# A minibinder for a phage terminase small subunit

The binder covers a largely helical surface of the phage terminase small subunit from Rhizobium leguminosarum, where a hydrophobic patch is bordered by charged side chains. The binder has 93 residues and meets this surface mainly through its first and third helices.

Target sequence: MDAHHHHLLTLACEALDQTESCRETIERDGQTFTDRFGQPKERPEVSIMHNSRLAFARLVRELDLDFDGGSDTARPPALRSNRR

Starting binder sequence: SNNEARSRSYFRILRFMFKRLVMILSLLDTFPVSRKTLKAIRKTVEGFAATAEEIEAEMEANGIDDEVLKEMAKLIKKLAKIILKKIKKKLNQ

All structures and outcomes here are computational predictions about the interface, not measurements. Each step mutates the current lead, the best binder so far, and is compared with it.

## Step 1: K19M + V68A

Should K19M + V68A be made, recognition of the target is predicted to deteriorate sharply. Binder K19, on helix 1, lies against target C13 and forms a salt bridge with D17. Binder V68, on helix 3, rests on target R53 and F56. The variant cannot be placed reliably. Methionine lacks the charge and alanine the bulk, and either loss could be responsible. The starting design remains the lead.

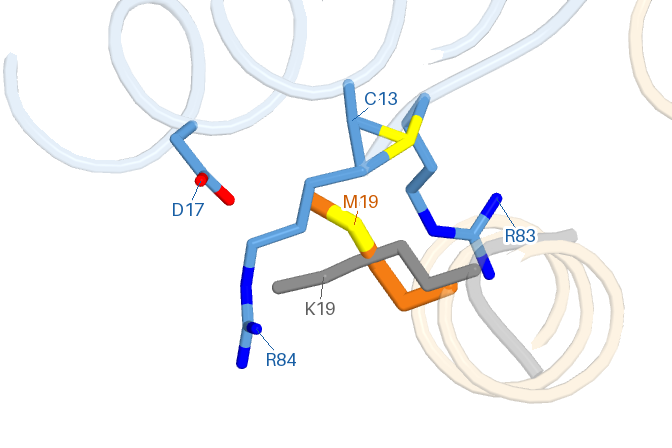
K19M near target C13 and D17, with the old side chain gray, the new one orange and target residues blue. Dashes in these pictures mark polar contacts in a single prediction; some don't hold up in repeat predictions, and the text doesn't count them.

## Step 2: L25Y

If L25Y is made, the binder is expected to bind much worse. Binder L25, on helix 1, nestles against target M1 and H6. With tyrosine, no dependable binding arrangement emerges, perhaps because the larger, rigid ring does not fit. Leucine stays.

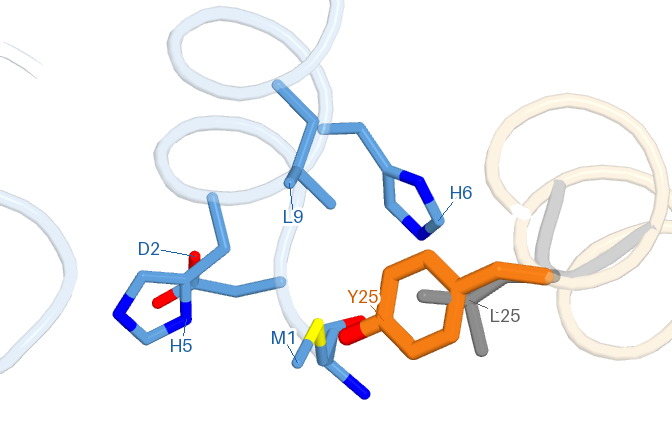
L25Y, laid onto the earlier design's pose, near target M1, H6 and L9.

## Step 3: R15N

For the R15N variant, predicted binding deteriorates greatly. Binder R15 stretches from helix 1 across target L16, D17 and E20, pairing its charge with D17. Asparagine is short and neutral, so it probably cannot replace this reach or charge. The variant's position on the target is uncertain, and it is dropped.

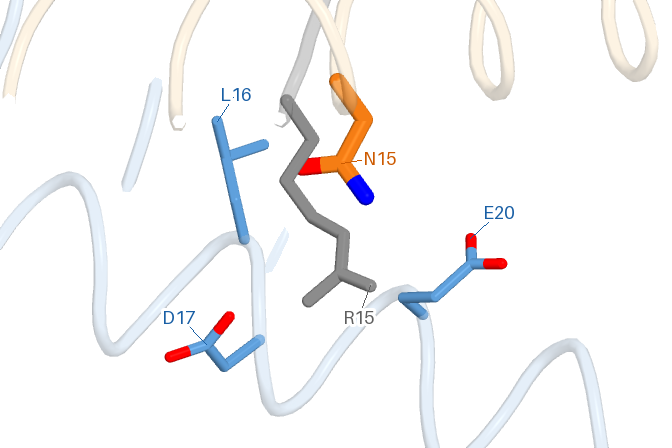
R15N beside target L16, D17 and E20.

## Step 4: R15V

Should R15V be made, modelled recognition again falls steeply, with no reliable placement. Valine offers a nonpolar surface but no charge for target D17. Since polar and nonpolar replacements fare alike, the position appears to need arginine's length, its charge or both. The binder keeps R15.

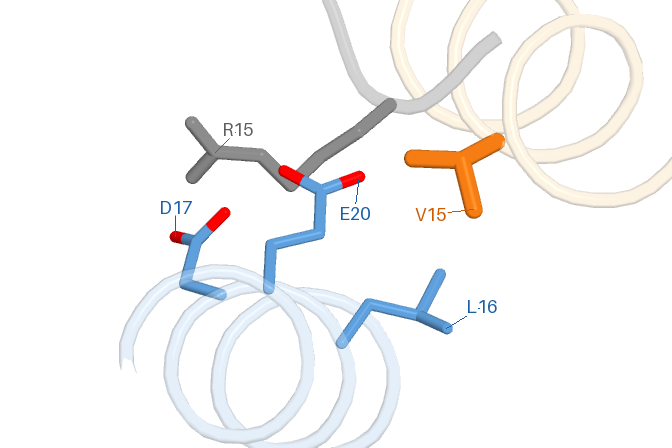
R15V beside target L16, D17 and E20.

## Step 5: F18L

If F18L is made, the binder is predicted to bind better. Binder F18, on helix 1, contacts target L9, A12, C13 and L16, whereas leucine touches target F56. Binder L75 also exchanges target F67 for L9, and binder R15 loses contact with target E20. The smaller side chain may let the hydrophobic surfaces settle together more comfortably. This variant becomes the current lead.

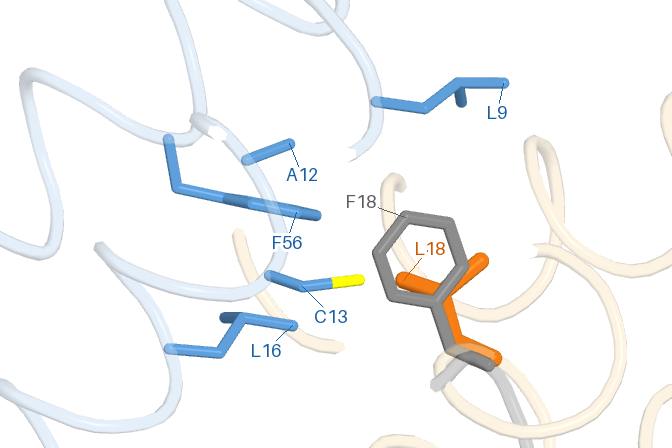
F18L among target L9, A12, C13, L16 and F56.

## Step 6: M72I

For the M72I variant, computed binding deteriorates. On binder helix 3, both methionine and isoleucine contact target L16 and F56. Elsewhere, binder L79 loses target F67, while binder R15 and L18 gain target E20 and C13, respectively. These contacts do not clearly explain the decline, though flexible methionine may fit better than branched isoleucine. M72 stays.

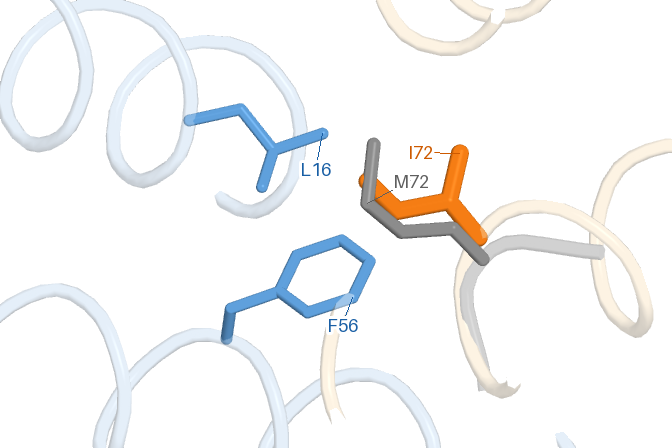
M72I against target L16 and F56.

## Step 7: R12K

Should R12K be made, recognition is expected to improve. Binder R12, on helix 1, forms a salt bridge with target E20 but sits near the like charge of target R23. Lysine only grazes E20. Binder R8 now bridges to E20 and lies against target E27, and binder R15 regains E20, although binder L79 loses target F67. Lysine plausibly eases repulsion and leaves E20 to better placed neighbors. R12K joins F18L in the current lead.

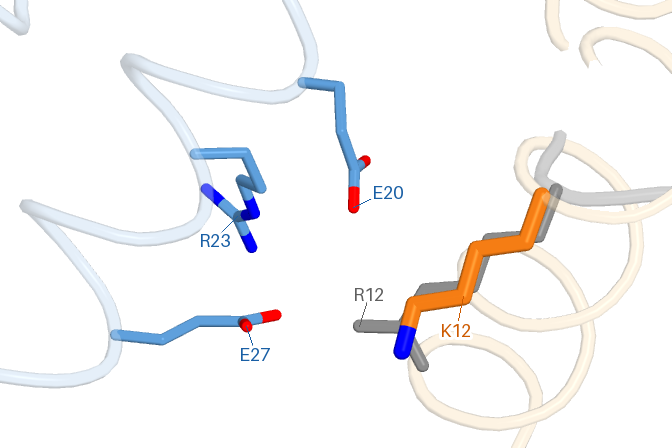
R12K near target E20, R23 and E27.

## Step 8: L75Y

If L75Y is made, the binder is predicted to bind far worse. Binder L75, on helix 3, meets target L9 in the hydrophobic patch. The tyrosine variant finds no trustworthy position, suggesting that a bulky ring with a polar tip suits this space poorly. Leucine is retained.

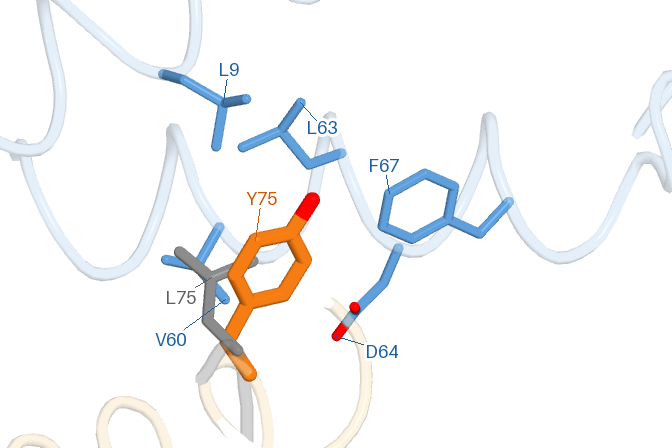
L75Y among target L9, V60, L63, D64 and F67.

## Step 9: K36A + E71L

For the K36A + E71L variant, predicted binding improves. Binder position 36, on helix 2, makes no lasting target contact with either side chain. Binder E71, on helix 3, touches target V60 and sits near the like charge of D64. Leucine removes that charge and covers target A57 as well as V60. This is a plausible source of the gain, but neither mutation is tested alone. Both enter the current lead.

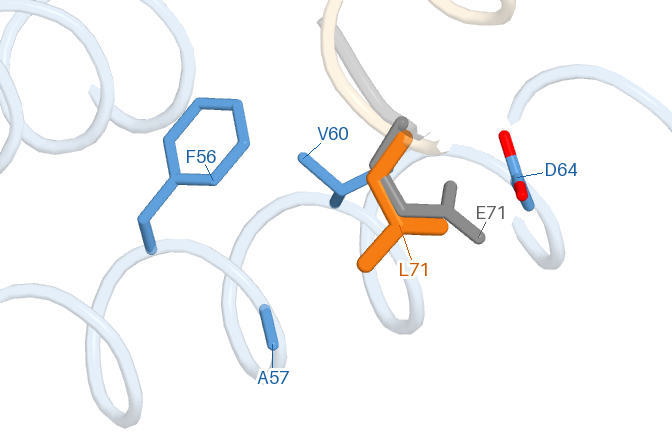
E71L near target F56, A57, V60 and D64.

## Step 10: E67D + L79F

Should E67D + L79F be made, recognition is predicted to deteriorate severely. Both positions are on binder helix 3. Binder E67 forms a salt bridge with target R61, which the shorter aspartate does not maintain. Binder L79 contacts target L9 and F67, while phenylalanine keeps L9 and trades F67 for M1. Binder L18 gains target C13. The lost bridge, the altered packing or both may account for the result, and neither mutation is kept.

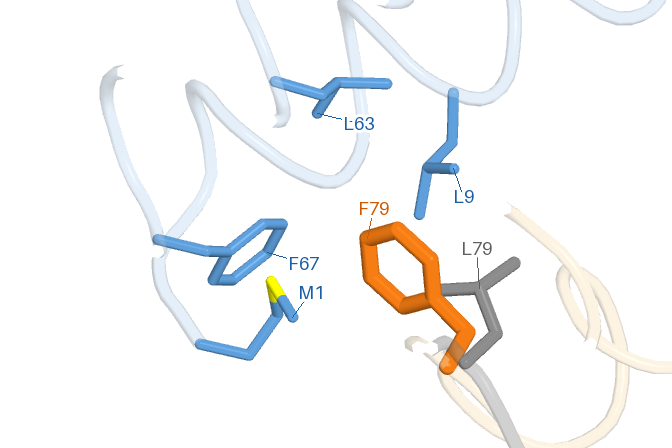
L79F among target M1, L9, L63 and F67.

## Step 11: S26K

If S26K is made, the binder is expected to bind about equally well. Binder S26, on helix 1, just brushes target H6. Lysine lies along H6 and donates a hydrogen bond to target T10, while binder R8 is no longer close to target R23. These seemingly helpful changes bring no clear gain, possibly because fixing a flexible lysine has its own cost. The current lead is unchanged.

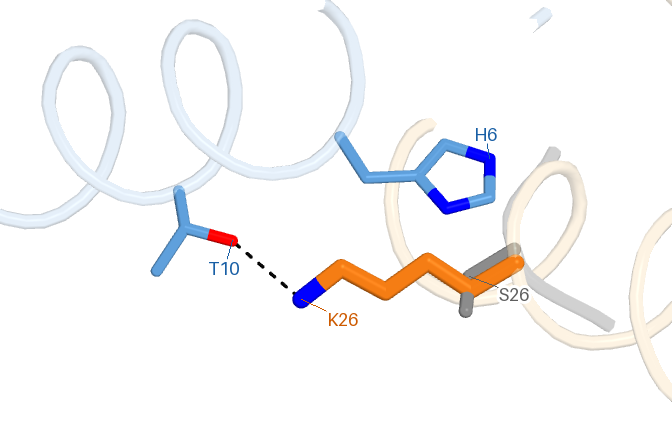
S26K near target H6 and T10.

## Step 12: D66F

For the D66F variant, modelled binding deteriorates. Binder D66, in the loop before helix 3, forms a salt bridge with target R53, whereas phenylalanine finds no steady partner. The binder shifts, its R8 loses salt bridges to target E20 and E27, and its K12 approaches target R23. The aspartate thus appears to help hold the whole binder in position, and it stays.

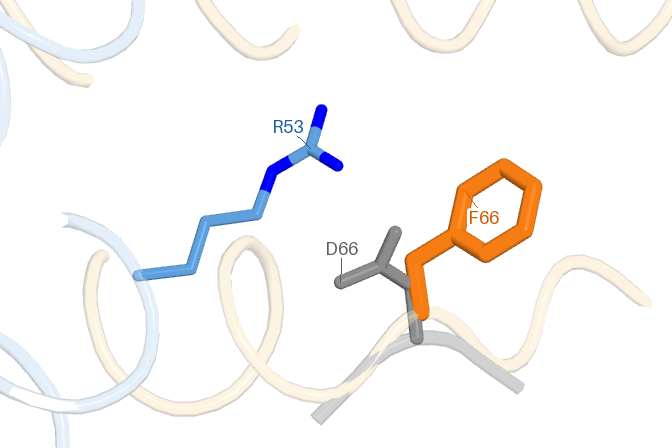
D66F beside target R53.

## Step 13: L75R

Should L75R be made, computed recognition deteriorates greatly. The binder's arginine leaves target L9, contacts L63 and forms a salt bridge with D64. Meanwhile, binder R8 loses its bridge to target E20, and binder R15 and V22 lose packing against target D17 and C13, respectively. The new charge pair apparently cannot compensate. As with tyrosine, a larger and more polar residue seems to disturb the fit, so L75 remains.

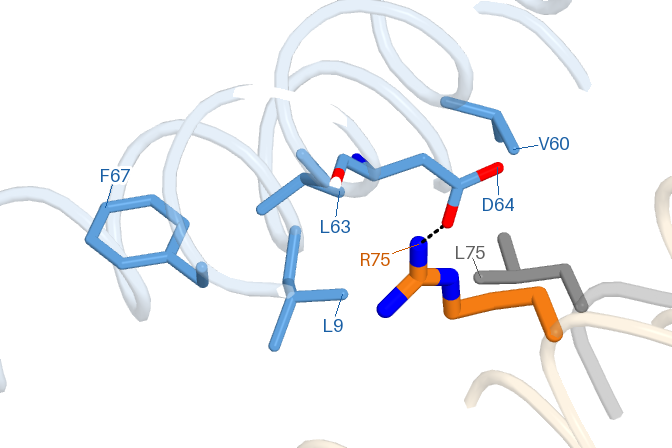
L75R among target L9, V60, L63, D64 and F67.

## Step 14: L18Y

If L18Y is made, the binder is predicted to bind worse. Tyrosine gives up target F56, restores the original phenylalanine's contacts with target L9, A12, C13 and L16, and hydrogen bonds to the L9 backbone. However, binder V22 loses target C13, and binder L75 moves from target L9 to F56. Both aromatic residues at position 18 trail leucine, which suggests that a ring crowds its neighbors. L18 stays.

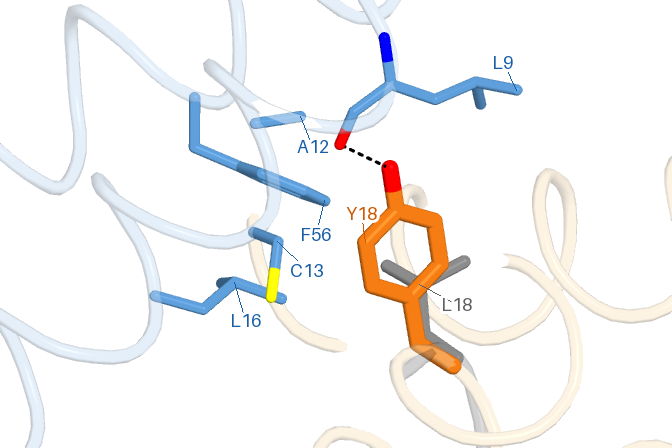
L18Y among target L9, A12, C13, L16 and F56.

## Step 15: F11I

For the F11I variant, predicted binding deteriorates sharply. Binder F11, on helix 1, spreads over target L16, T19 and E20, but isoleucine makes only glancing contact with E20. Binder L18 also loses target F56, and binder K19 loses packing against target D17. Here a broad ring seems necessary to span the surface, and phenylalanine is retained.

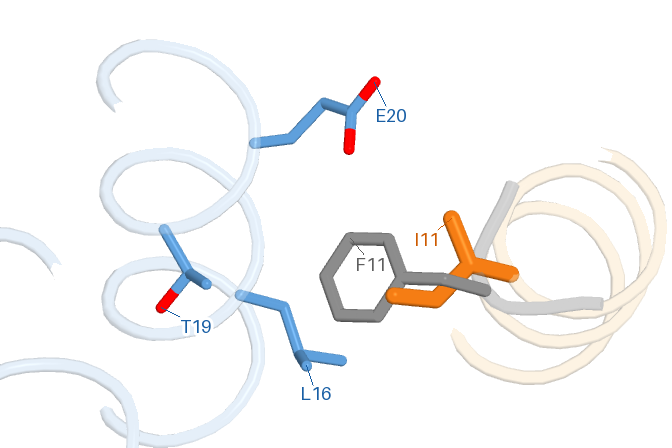
F11I near target L16, T19 and E20.

## Step 16: D29E

Should D29E be made, recognition is expected to continue essentially unaltered. Binder D29, on helix 1, rests against target H6 and hydrogen bonds to it. The longer glutamate loses the packing but preserves the bond, so either acid appears adequate. The current lead keeps D29.

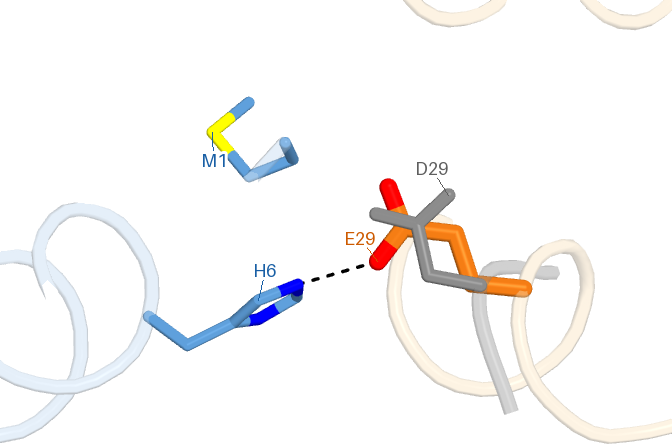
D29E near target M1 and H6.

## Step 17: K12R

If K12R is made, the binder is predicted to bind worse. Arginine recovers its salt bridge with target E20 but again lies near target R23, and binder R8 loses its bridges to target E20 and E27. This reversal agrees with step 7 and supports the idea that R12 competes with R8. Lysine stays.

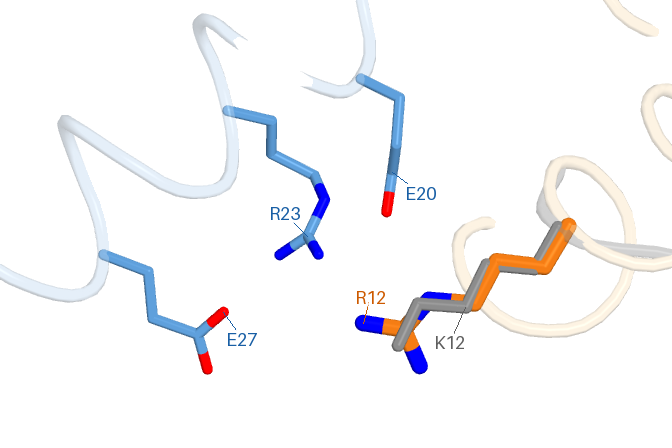
K12R near target E20, R23 and E27.

## The resulting design

The best design is the lead from step 9, carrying R12K + F18L + K36A + E71L. It is predicted to bind far better than the starting design, and its interface is modelled with confidence.

Final binder sequence: SNNEARSRSYFKILRFMLKRLVMILSLLDTFPVSRATLKAIRKTVEGFAATAEEIEAEMEANGIDDEVLKLMAKLIKKLAKIILKKIKKKLNQ

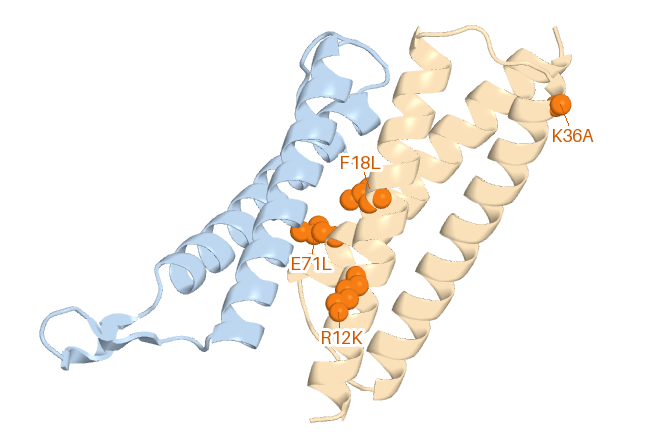
The final complex, with the target pale blue, the binder pale orange and side chains that differ from the start as orange spheres.

## What this target wants from a binder

The predictions favor nonpolar side chains of well-matched size over target L9, L16, F56, V60 and F67. On the binder, this means leucine at 18 and 75, methionine at 72 and a broad phenylalanine at 11, with leucine at 25 against target M1 and H6. Binder V68, L71 and L79 also belong to this surface, though they were changed only alongside other mutations.

Around that patch, the predictions favor complementary charges. Binder R8, R15 and K19 face target D17, E20 and E27, while binder D66 and E67 pair with target R53 and R61. Single mutations support R15 and D66 most directly. Binder position 12 does better with lysine, which appears to leave target E20 available to R8. Position 26 tolerates serine or lysine, and position 29 either acid.

The models disfavor aromatic rings at binder position 18, tyrosine at 25 or 75, arginine at 12 or 75, isoleucine at 11 or 72, and short neutral residues at 15. An added hydrogen bond or salt bridge is not expected to help if it displaces the contacts around it.